Researcher: The target is the RNA polymerase sigma factor 70 region 4 type 2 domain-containing protein from Tumebacillus: MGMVKRDIDKGRRMADVFDYGSTAALKTALRSLHKLRLSAEQGCPTAQAILIDLKTALGEYKSDEVLGRVVVTDRQKEAIVLHLIDDRSLQETAQLLGVDPTAISHRVASGLKRMMHFLQTGRAA

The starting antibody Fv, numbered sequentially along each chain, is: VH: EVQLVESGGGLVQPGGSLRLSCAASGFTISSYFIHWVRQAPGKGLEWVARIKPDAGLTNYADSVKGRFTISADTSKNTAYLQMNSLRAEDTAVYYCARGSDKSLFYGMDYWGQGTLVTVSS VL: DIQMTQSPSSLSASVGDRVTITCRASQDFIWGLAWYQQKPGKAPKLLIYSVDKLESGVPSRFSGSGSGTDFTLTISSLQPEDFATYYCQQLVSLPLTFGQGTKVEIK

Predicted complex (target, then binder):
């Protein structure tokens, strides 16, 4: 499976389900990622497309090698994955990573901003 | 080259104490997690404790909490595991291992060769 | 605590065989899983981190996959030097638990 797209399409069917134009919508998509993964396994094309976009923005689909630039840093990625995707509390995430909970909040916010930029433009910030 | 060397293992009676050392070379331990992982004879791996020296962060497995203390001396580039109130079930090879300073998801990339601790009468 | 259950506990296979080892987690997670190889009398060696990333110097016949609760280590063509015990480890919740291990024996 290759990359689906670099830019957000104006006629976007995927935006009907999840609007990448806001941090709240991106958070919701990330918190639903395990549910989207299961739907994609069952053949849902919308879930498959959303999942590819999110994984590409996070760098899991090896997009960092293809793009030549990192969309999110390793520290931003692990904060987003642990806190938003894997549903660990800010306190648990902070304890696991050896940082203050405020740092986790900042890494998540900063990483979401970089992901949103990439999903809207197809370019790393 | 990155190396970790454990020392301080030996034979000790139940209720006794022992201090293990993990001497690191080829990197500075300050910003890394240093872990202790043990393996009882013929058994699997069990995570014991970790320290991140620059954060002052320590964590322990429940089986050793209150009995074991992990520490580091960054001037000697060495981590330590103080083991008190030792029990027969603490008998194992004790490994120290390095976690990445980049991301937790990188796992434990370098391991020492281990030091044997035997707790018996 | 997240419990990691490996299967099988042991297996025998011939040189050239495709070998699959599975690891099941008691809770969902996406990336915080590593695989280690341990040969008799030696320390463990990191093979795969972040589910599917090959550690430097590890042969390409090793691969990892999975997400959620089910994770897999695959050796595409078993070699004599792959005789070892393999462990998975979760890195998403303290304590950082290992699976119980899978012993691979060459026929």
């Amino acid at each position: 499976m290759g990359m689906v797209k670099r830019d957000i399409d104006k006629g976007r069917r995927m935006a009907d389900v999840f609007d990448y134009g806001s941090t709240a919508a991106l958070k919701t998509a990330l918190r639903s990622l395990h549910k989207l993964r299961l739907s994609a396994e069952q053949g849902c094309p919308t879930a498959q497309a959303i999942l590819i976009d999110l994984k590409t923005a996070l760098g899991e689909y090896k997009s960092d090698e293809v793009l030549g630039r990192v969309v999110v840093t390793d520290r931003q990625k692990e904060a987003i994955v642990l806190h938003l995707i894997d549903d660990r509390s800010l306190q648990e995430t902070a304890q696991l990573l050896g940082v203050d909970p405020t740092a986790i909040s900042h890494r998540v916010a900063s990483g979401l901003k970089r992901m949103m930029h990439f999903l809207q433009t197809g370019r790393a910030a | 080259e990155v190396q970790l060397v454990e020392s301080g293992g030996g034979l000790v009676q139940p209720g006794g104490s022992l201090r293990l050392s993990c001497a690191a070379s080829g990197f500075t331990i300050s910003s890394y997690f240093i872990h202790w992982v043990r393996q009882a004879p013929g058994k699997g791996l069990e995570w014991v404790a970790r320290i991140k020296p620059d954060a002052g962060l320590t964590n322990y497995a429940d089986s050793v909490k209150g009995r074991f203390t992990i520490s580091a001396d960054t001037s000697k580039n060495t981590a330590y595991l103080q083991m008190n109130s030792l029990r027969a079930e603490d008998t194992a090879v004790y490994y120290c291992a390095r976690g990445s300073d980049k991301s937790l998801f990188y796992g434990m990339d370098y391991w020492g060769q281990g030091t044997l601790v035997t707790v018996s009468s | 605590d997240i419990q990691m259950t490996q299967s099988p506990s042991s297996l025998s296979a011939s040189v050239g065989d495709r070998v699959t080892i599975t690891c099941r987690a008691s809770q969902d997670f996406i990336w915080g899983l590593a695989w280690y190889q341990q040969k008799p009398g030696k320390a463990p060696k990191l093979l795969i981190y972040s589910v599917d990333k090959l550690e430097s110097g590890v042969p390409s016949r090793f691969s990892g996959s999975g997400s959620g609760t089910d994770f897999t280590l695959t050796i595409s063509s078993l070699q004599p030097e792959d005789f070892a015990t393999y462990y998975c480890q979760q890195l998403v919740s303290l304590p950082l638990t290992f699976g119980q291990g899978t012993k691979v024996e060459i026929k």

Modeller: All structures and outcomes here are computed predictions, with nothing measured in a laboratory.

Researcher: What does heavy-chain K102L do?

Modeller: Predicted affinity falls sharply. Lys102, in CDR-H3, only grazes target Asp74, Arg75 and Glu78, yet with leucine the antibody cannot be placed reliably. A positive charge may matter near those two acidic residues.

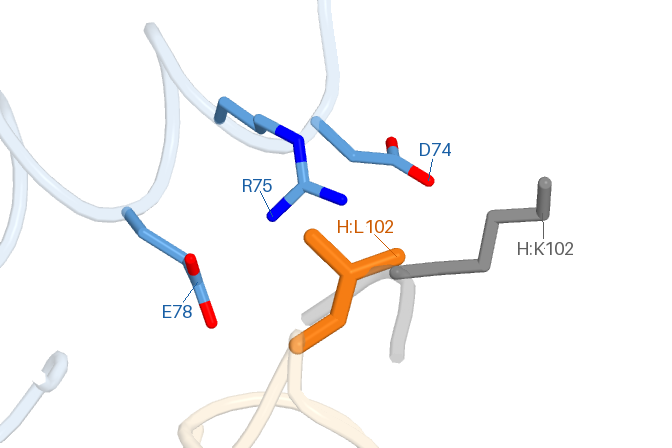
Heavy-chain K102L, with the old side chain in gray, the new in orange, and target Asp74, Arg75 and Glu78 in blue. In every panel, a dashed line is a polar contact in that particular model; some don't hold up in repeat predictions, and the text doesn't count them.

Researcher: How about heavy-chain S103T + light-chain W31F?

Modeller: That design ranks far worse than the parent sequence. Thr103 keeps serine's hydrogen bond to target Glu78. In CDR-L1, Phe31 still meets target Lys77 and Val81 but loses tryptophan's contacts with Leu58 and Glu60, including the Glu60 hydrogen bond. Phenylalanine's lack of a donor is a plausible cause, though neither change is isolated.

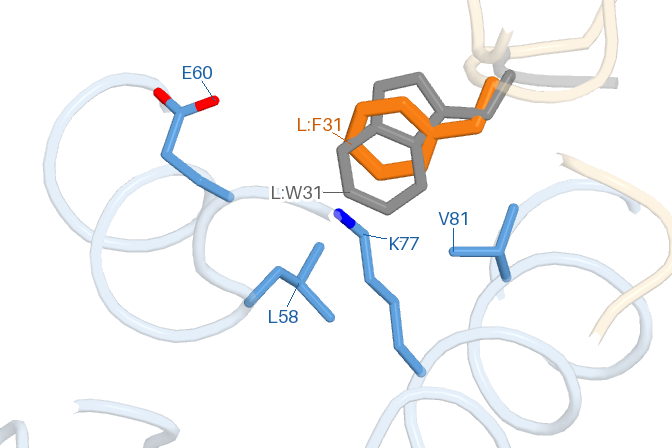
Light-chain W31F beside target Leu58, Glu60, Lys77 and Val81.

Researcher: And light-chain F29Y+S93L?

Modeller: The pair is predicted to be strongly deleterious. In the parent sequence, Phe29 rests against target Asp86, while Ser93 in CDR-L3 skims target Arg88 and Leu96. Both side chains grow, but the resulting complex is too uncertain to show which causes trouble.

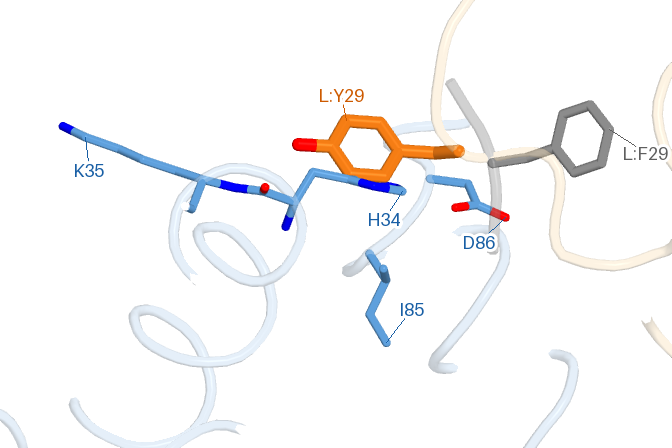
Light-chain F29Y overlaid on the parent's pose, with target His34, Lys35, Ile85 and Asp86.

Researcher: What happens with heavy-chain F33V?

Modeller: It ranks worse. The CDR-H1 phenylalanine lies against target Leu97, and valine appears too short to maintain that hydrophobic contact. The hydrogen bond from heavy-chain Ser103 to target Glu78 also disappears.

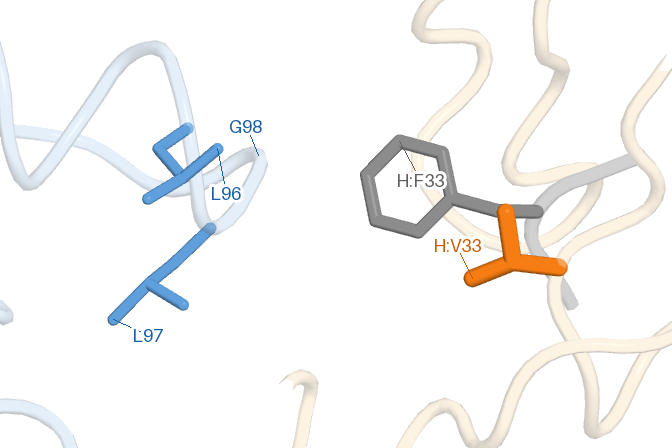
Heavy-chain F33V near target Leu96, Leu97 and Gly98.

Researcher: What about heavy-chain R50Y+L104G?

Modeller: This is computed to be highly unfavorable, and no dependable binding arrangement emerges. Arg50 in CDR-H2 normally hydrogen-bonds to the backbone of target Gln95 and Leu96, while Leu104 in CDR-H3 covers target Leu96 and Leu97. Tyrosine cannot reproduce arginine's several donors, and glycine has no side chain to pack, so either could be responsible.

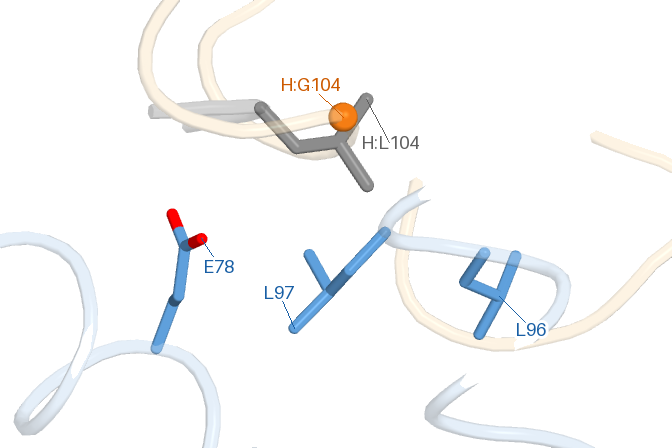
Heavy-chain L104G with target Glu78, Leu96 and Leu97.

Researcher: How does heavy-chain K102R fare?

Modeller: It is predicted to be neutral, so lysine stays. Arginine makes the same glancing contacts with target Asp74, Arg75 and Glu78. Set beside the leucine result, this suggests that a long, positive side chain suits the position.

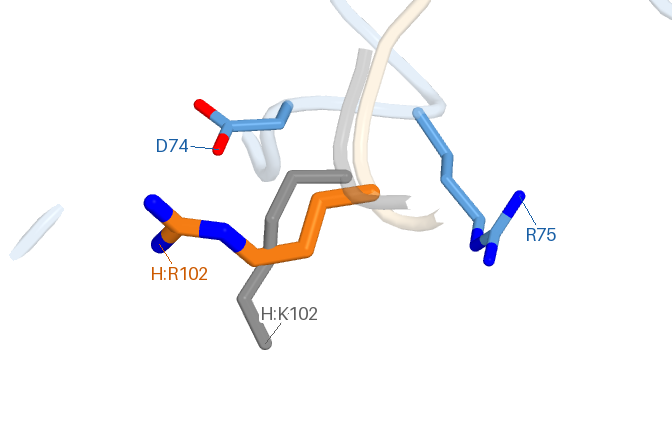
Heavy-chain K102R beside target Asp74 and Arg75.

Researcher: And heavy-chain Y106G?

Modeller: Predicted affinity falls. Tyr106 hydrogen-bonds to target Asp74, whereas glycine makes no lasting contact. Heavy-chain Ser103 also loses its bond to target Glu78, perhaps because glycine loosens CDR-H3.

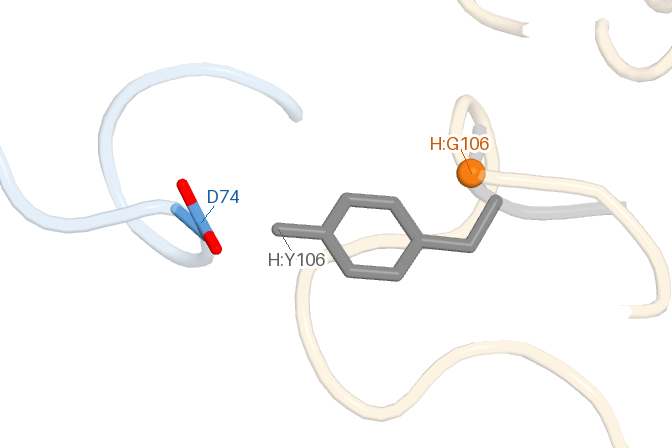
Heavy-chain Y106G with target Asp74.

Researcher: What comes of light-chain F29L?

Modeller: The design ranks far worse. With leucine replacing the ring that meets target Asp86, the antibody's placement becomes uncertain. That contact alone hardly explains so large an effect; the ring may also help shape CDR-L1.

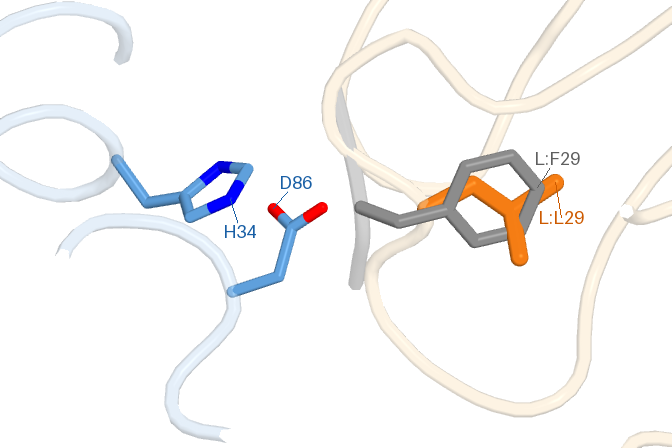
Light-chain F29L overlaid on the parent's pose, with target His34 and Asp86.

Researcher: How about heavy-chain L57H + light-chain V92L?

Modeller: Together they are computed to be very unfavorable. His57 in CDR-H2 keeps leucine's contact with target Gly98 and adds a hydrogen bond to its backbone. Leu92, like valine, touches target Leu82 and bonds through its backbone to target Arg88. However, light-chain Ile30 and Ser67 lose their hydrogen bonds to target Asp86 and Arg37, respectively. Those losses may outweigh the gain, but neither change can be singled out.

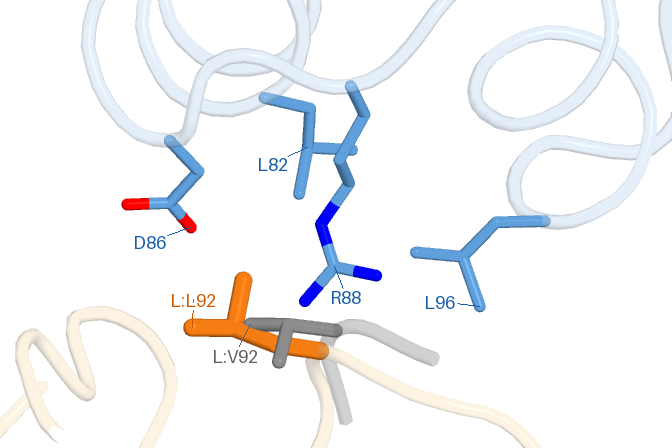
Light-chain V92L among target Leu82, Asp86, Arg88 and Leu96.

Researcher: What does light-chain L94Y give?

Modeller: It is predicted to be deleterious. Tyrosine retains this CDR-L3 leucine's contact with target Leu96, and also leans on target Gln95 and hydrogen-bonds to its backbone. These added contacts do not explain the decline.

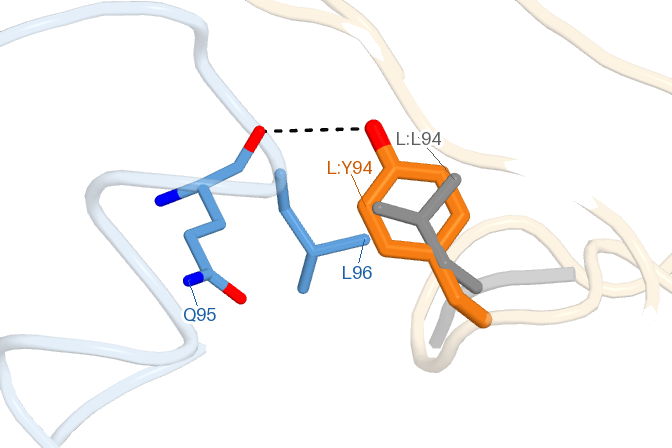
Light-chain L94Y beside target Gln95 and Leu96.

Researcher: And heavy-chain L57Q + light-chain S93W?

Modeller: Predicted affinity falls steeply. Leu57 sits against target Gly98 and Ser93 brushes target Arg88 and Leu96, but their replacements yield no trustworthy complex. Both designs that enlarge Ser93 do badly, hinting at limited room, although each carries a second change.

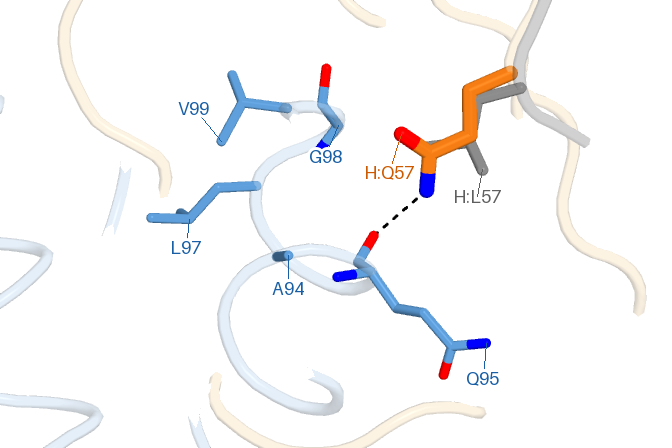
Heavy-chain L57Q near target Gln95, Leu97 and Gly98.

Researcher: What about heavy-chain L104I?

Modeller: It ranks better and becomes the parent sequence. Isoleucine preserves the backbone hydrogen bond to target Glu78 and the packing against target Leu96 and Leu97, while light-chain Trp31 gains contact with target Lys55. Branching nearer the backbone may fit the hydrophobic patch better or steady the loop, though the unchanged partners leave this open.

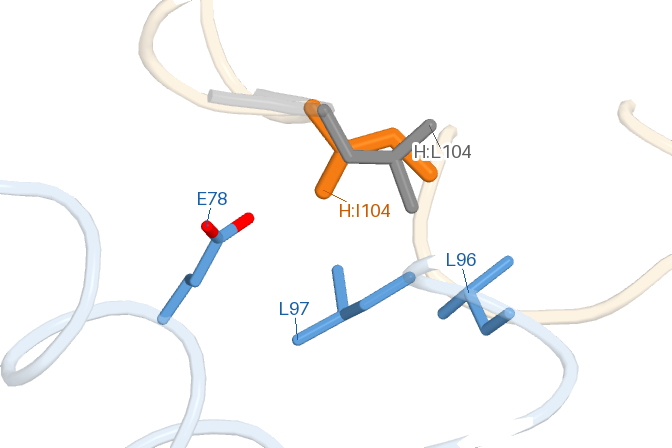
Heavy-chain L104I with target Glu78, Leu96 and Leu97.

Researcher: How does heavy-chain L57N fare?

Modeller: Predicted affinity rises, and the change is carried forward alongside L104I. Asparagine lies against target Gly98 as leucine does, and elsewhere light-chain Gln27 gains a hydrogen bond to target Arg88. A compact polar side chain may suit the exposed backbone of this target loop, but the local contacts show no clear cause.

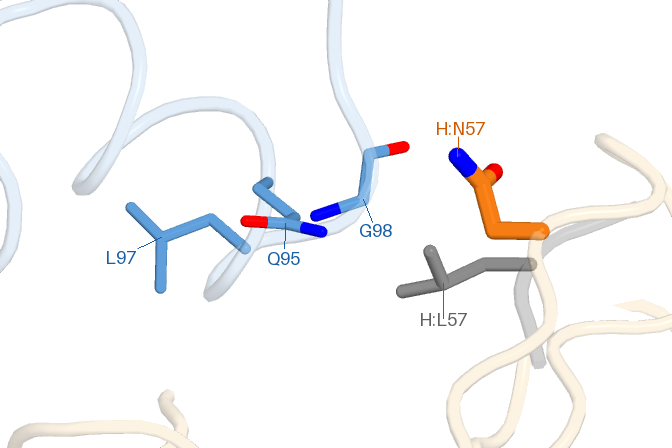
Heavy-chain L57N near target Gln95, Leu97 and Gly98.

Researcher: And light-chain S93G?

Modeller: The ranking is about the same, so serine is retained. Serine grazes target Leu96, and glycine grazes both that residue and target Arg88, suggesting that the hydroxyl contributes little. Heavy-chain Tyr106 loses its hydrogen bond to target Asp74 without an evident penalty.

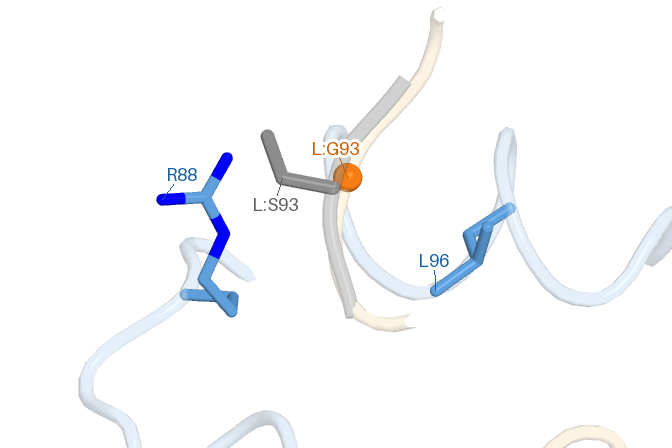
Light-chain S93G beside target Arg88 and Leu96.

Researcher: What happens with light-chain L96D?

Modeller: It is computed to be unfavorable. The antibody's leucine only just reaches the target's own Leu96, and aspartate makes no stable contact. Light-chain Gln27 loses its bond to target Arg88, and light-chain Phe29 its contact with target Asp86. A charge at the base of CDR-L3 may disturb the neighboring loops.

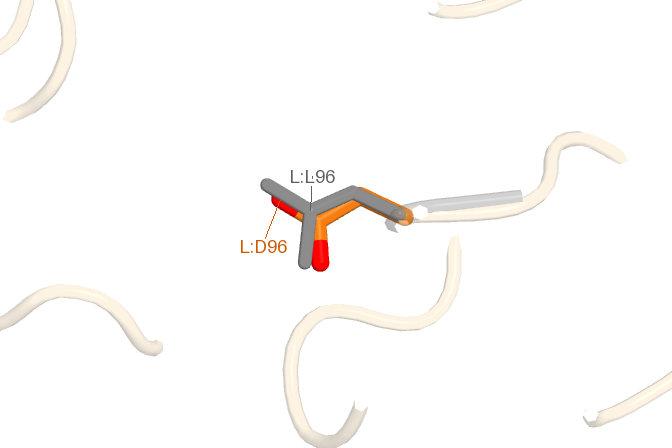
Light-chain L96D, with the parent antibody overlaid on the new pose and no target residue close enough to draw.

Researcher: How about light-chain D28V+W31Y?

Modeller: The pair is predicted to be beneficial, and both changes enter the parent sequence. Val28 keeps aspartate's contact with target His34 while shedding a charge. Tyr31 gives up tryptophan's contacts with target Lys55 and Leu58 but retains Lys77, Val81 and the hydrogen bond to Glu60, which phenylalanine cannot make. Elsewhere, light-chain Val92 gains packing against target Arg88, and light-chain Lys53 loses a salt bridge to target Glu60. A donor at position 31 may matter more than ring size, though the gain cannot be assigned to either change.

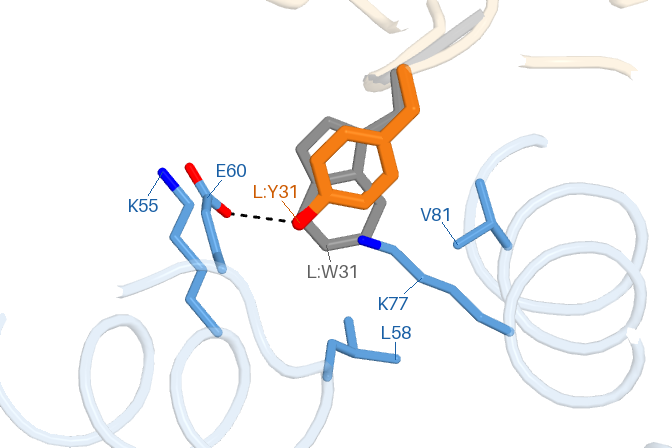
Light-chain W31Y among target Lys55, Leu58, Glu60, Lys77 and Val81.

Researcher: What does heavy-chain N59R do?

Modeller: Predicted affinity is essentially unchanged, and asparagine stays. Arginine reaches from CDR-H2 to lie against target Gln95, which asparagine merely skims. Light-chain Leu94 loses its own contact with that glutamine, so one contact may simply replace another.

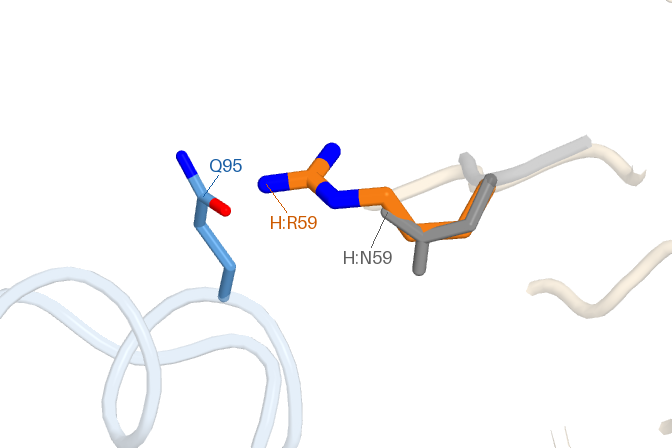
Heavy-chain N59R beside target Gln95.

Researcher: Which design is best overall?

Modeller: The one with heavy-chain L57N+L104I and light-chain D28V+W31Y, which ranks far better than the start and has a confidently predicted interface: VH: EVQLVESGGGLVQPGGSLRLSCAASGFTISSYFIHWVRQAPGKGLEWVARIKPDAGNTNYADSVKGRFTISADTSKNTAYLQMNSLRAEDTAVYYCARGSDKSIFYGMDYWGQGTLVTVSS VL: DIQMTQSPSSLSASVGDRVTITCRASQVFIYGLAWYQQKPGKAPKLLIYSVDKLESGVPSRFSGSGSGTDFTLTISSLQPEDFATYYCQQLVSLPLTFGQGTKVEIK

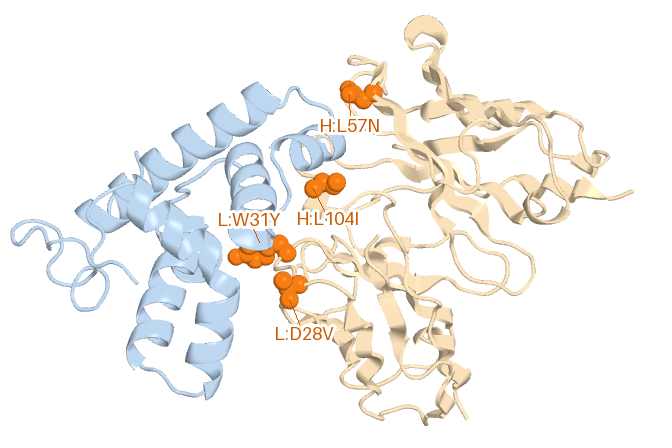
The final complex, with the target in pale blue, the antibody in pale orange and side chains that differ from the start as orange spheres.

Researcher: So what does this target want from a binder?

Modeller: The predictions favor hydrophobic packing on its helices, with hydrogen bonds to the charged residues nearby. Heavy-chain Phe33 and Ile104 cover the patch at target Leu96 and Leu97, and heavy-chain Phe105 meets target Val81 and Leu82. Around target Asp74 and Glu78, the favored heavy-chain residues are lysine or arginine at 102, a hydrogen-bonding serine at 103 and tyrosine at 106. Heavy-chain Arg50 bonds to the target backbone, and asparagine is preferred at heavy-chain 57, beside target Gly98.

Among light-chain positions, they favor phenylalanine at 29 and an aromatic donor to target Glu60 at 31, best as tyrosine paired with Val28. Aliphatic side chains at 30, 92 and 94 cover target Ile85, Leu82 and Leu96, and position 93 is probably best kept small.

They disfavor removing the rings at heavy-chain 33 and 106 or light-chain 29, and placing leucine at heavy-chain 102, tyrosine at light-chain 94 or aspartate at light-chain 96. Extra contacts alone do not ensure higher predicted affinity: the gains come with replacements of similar or somewhat smaller size that keep their main partners.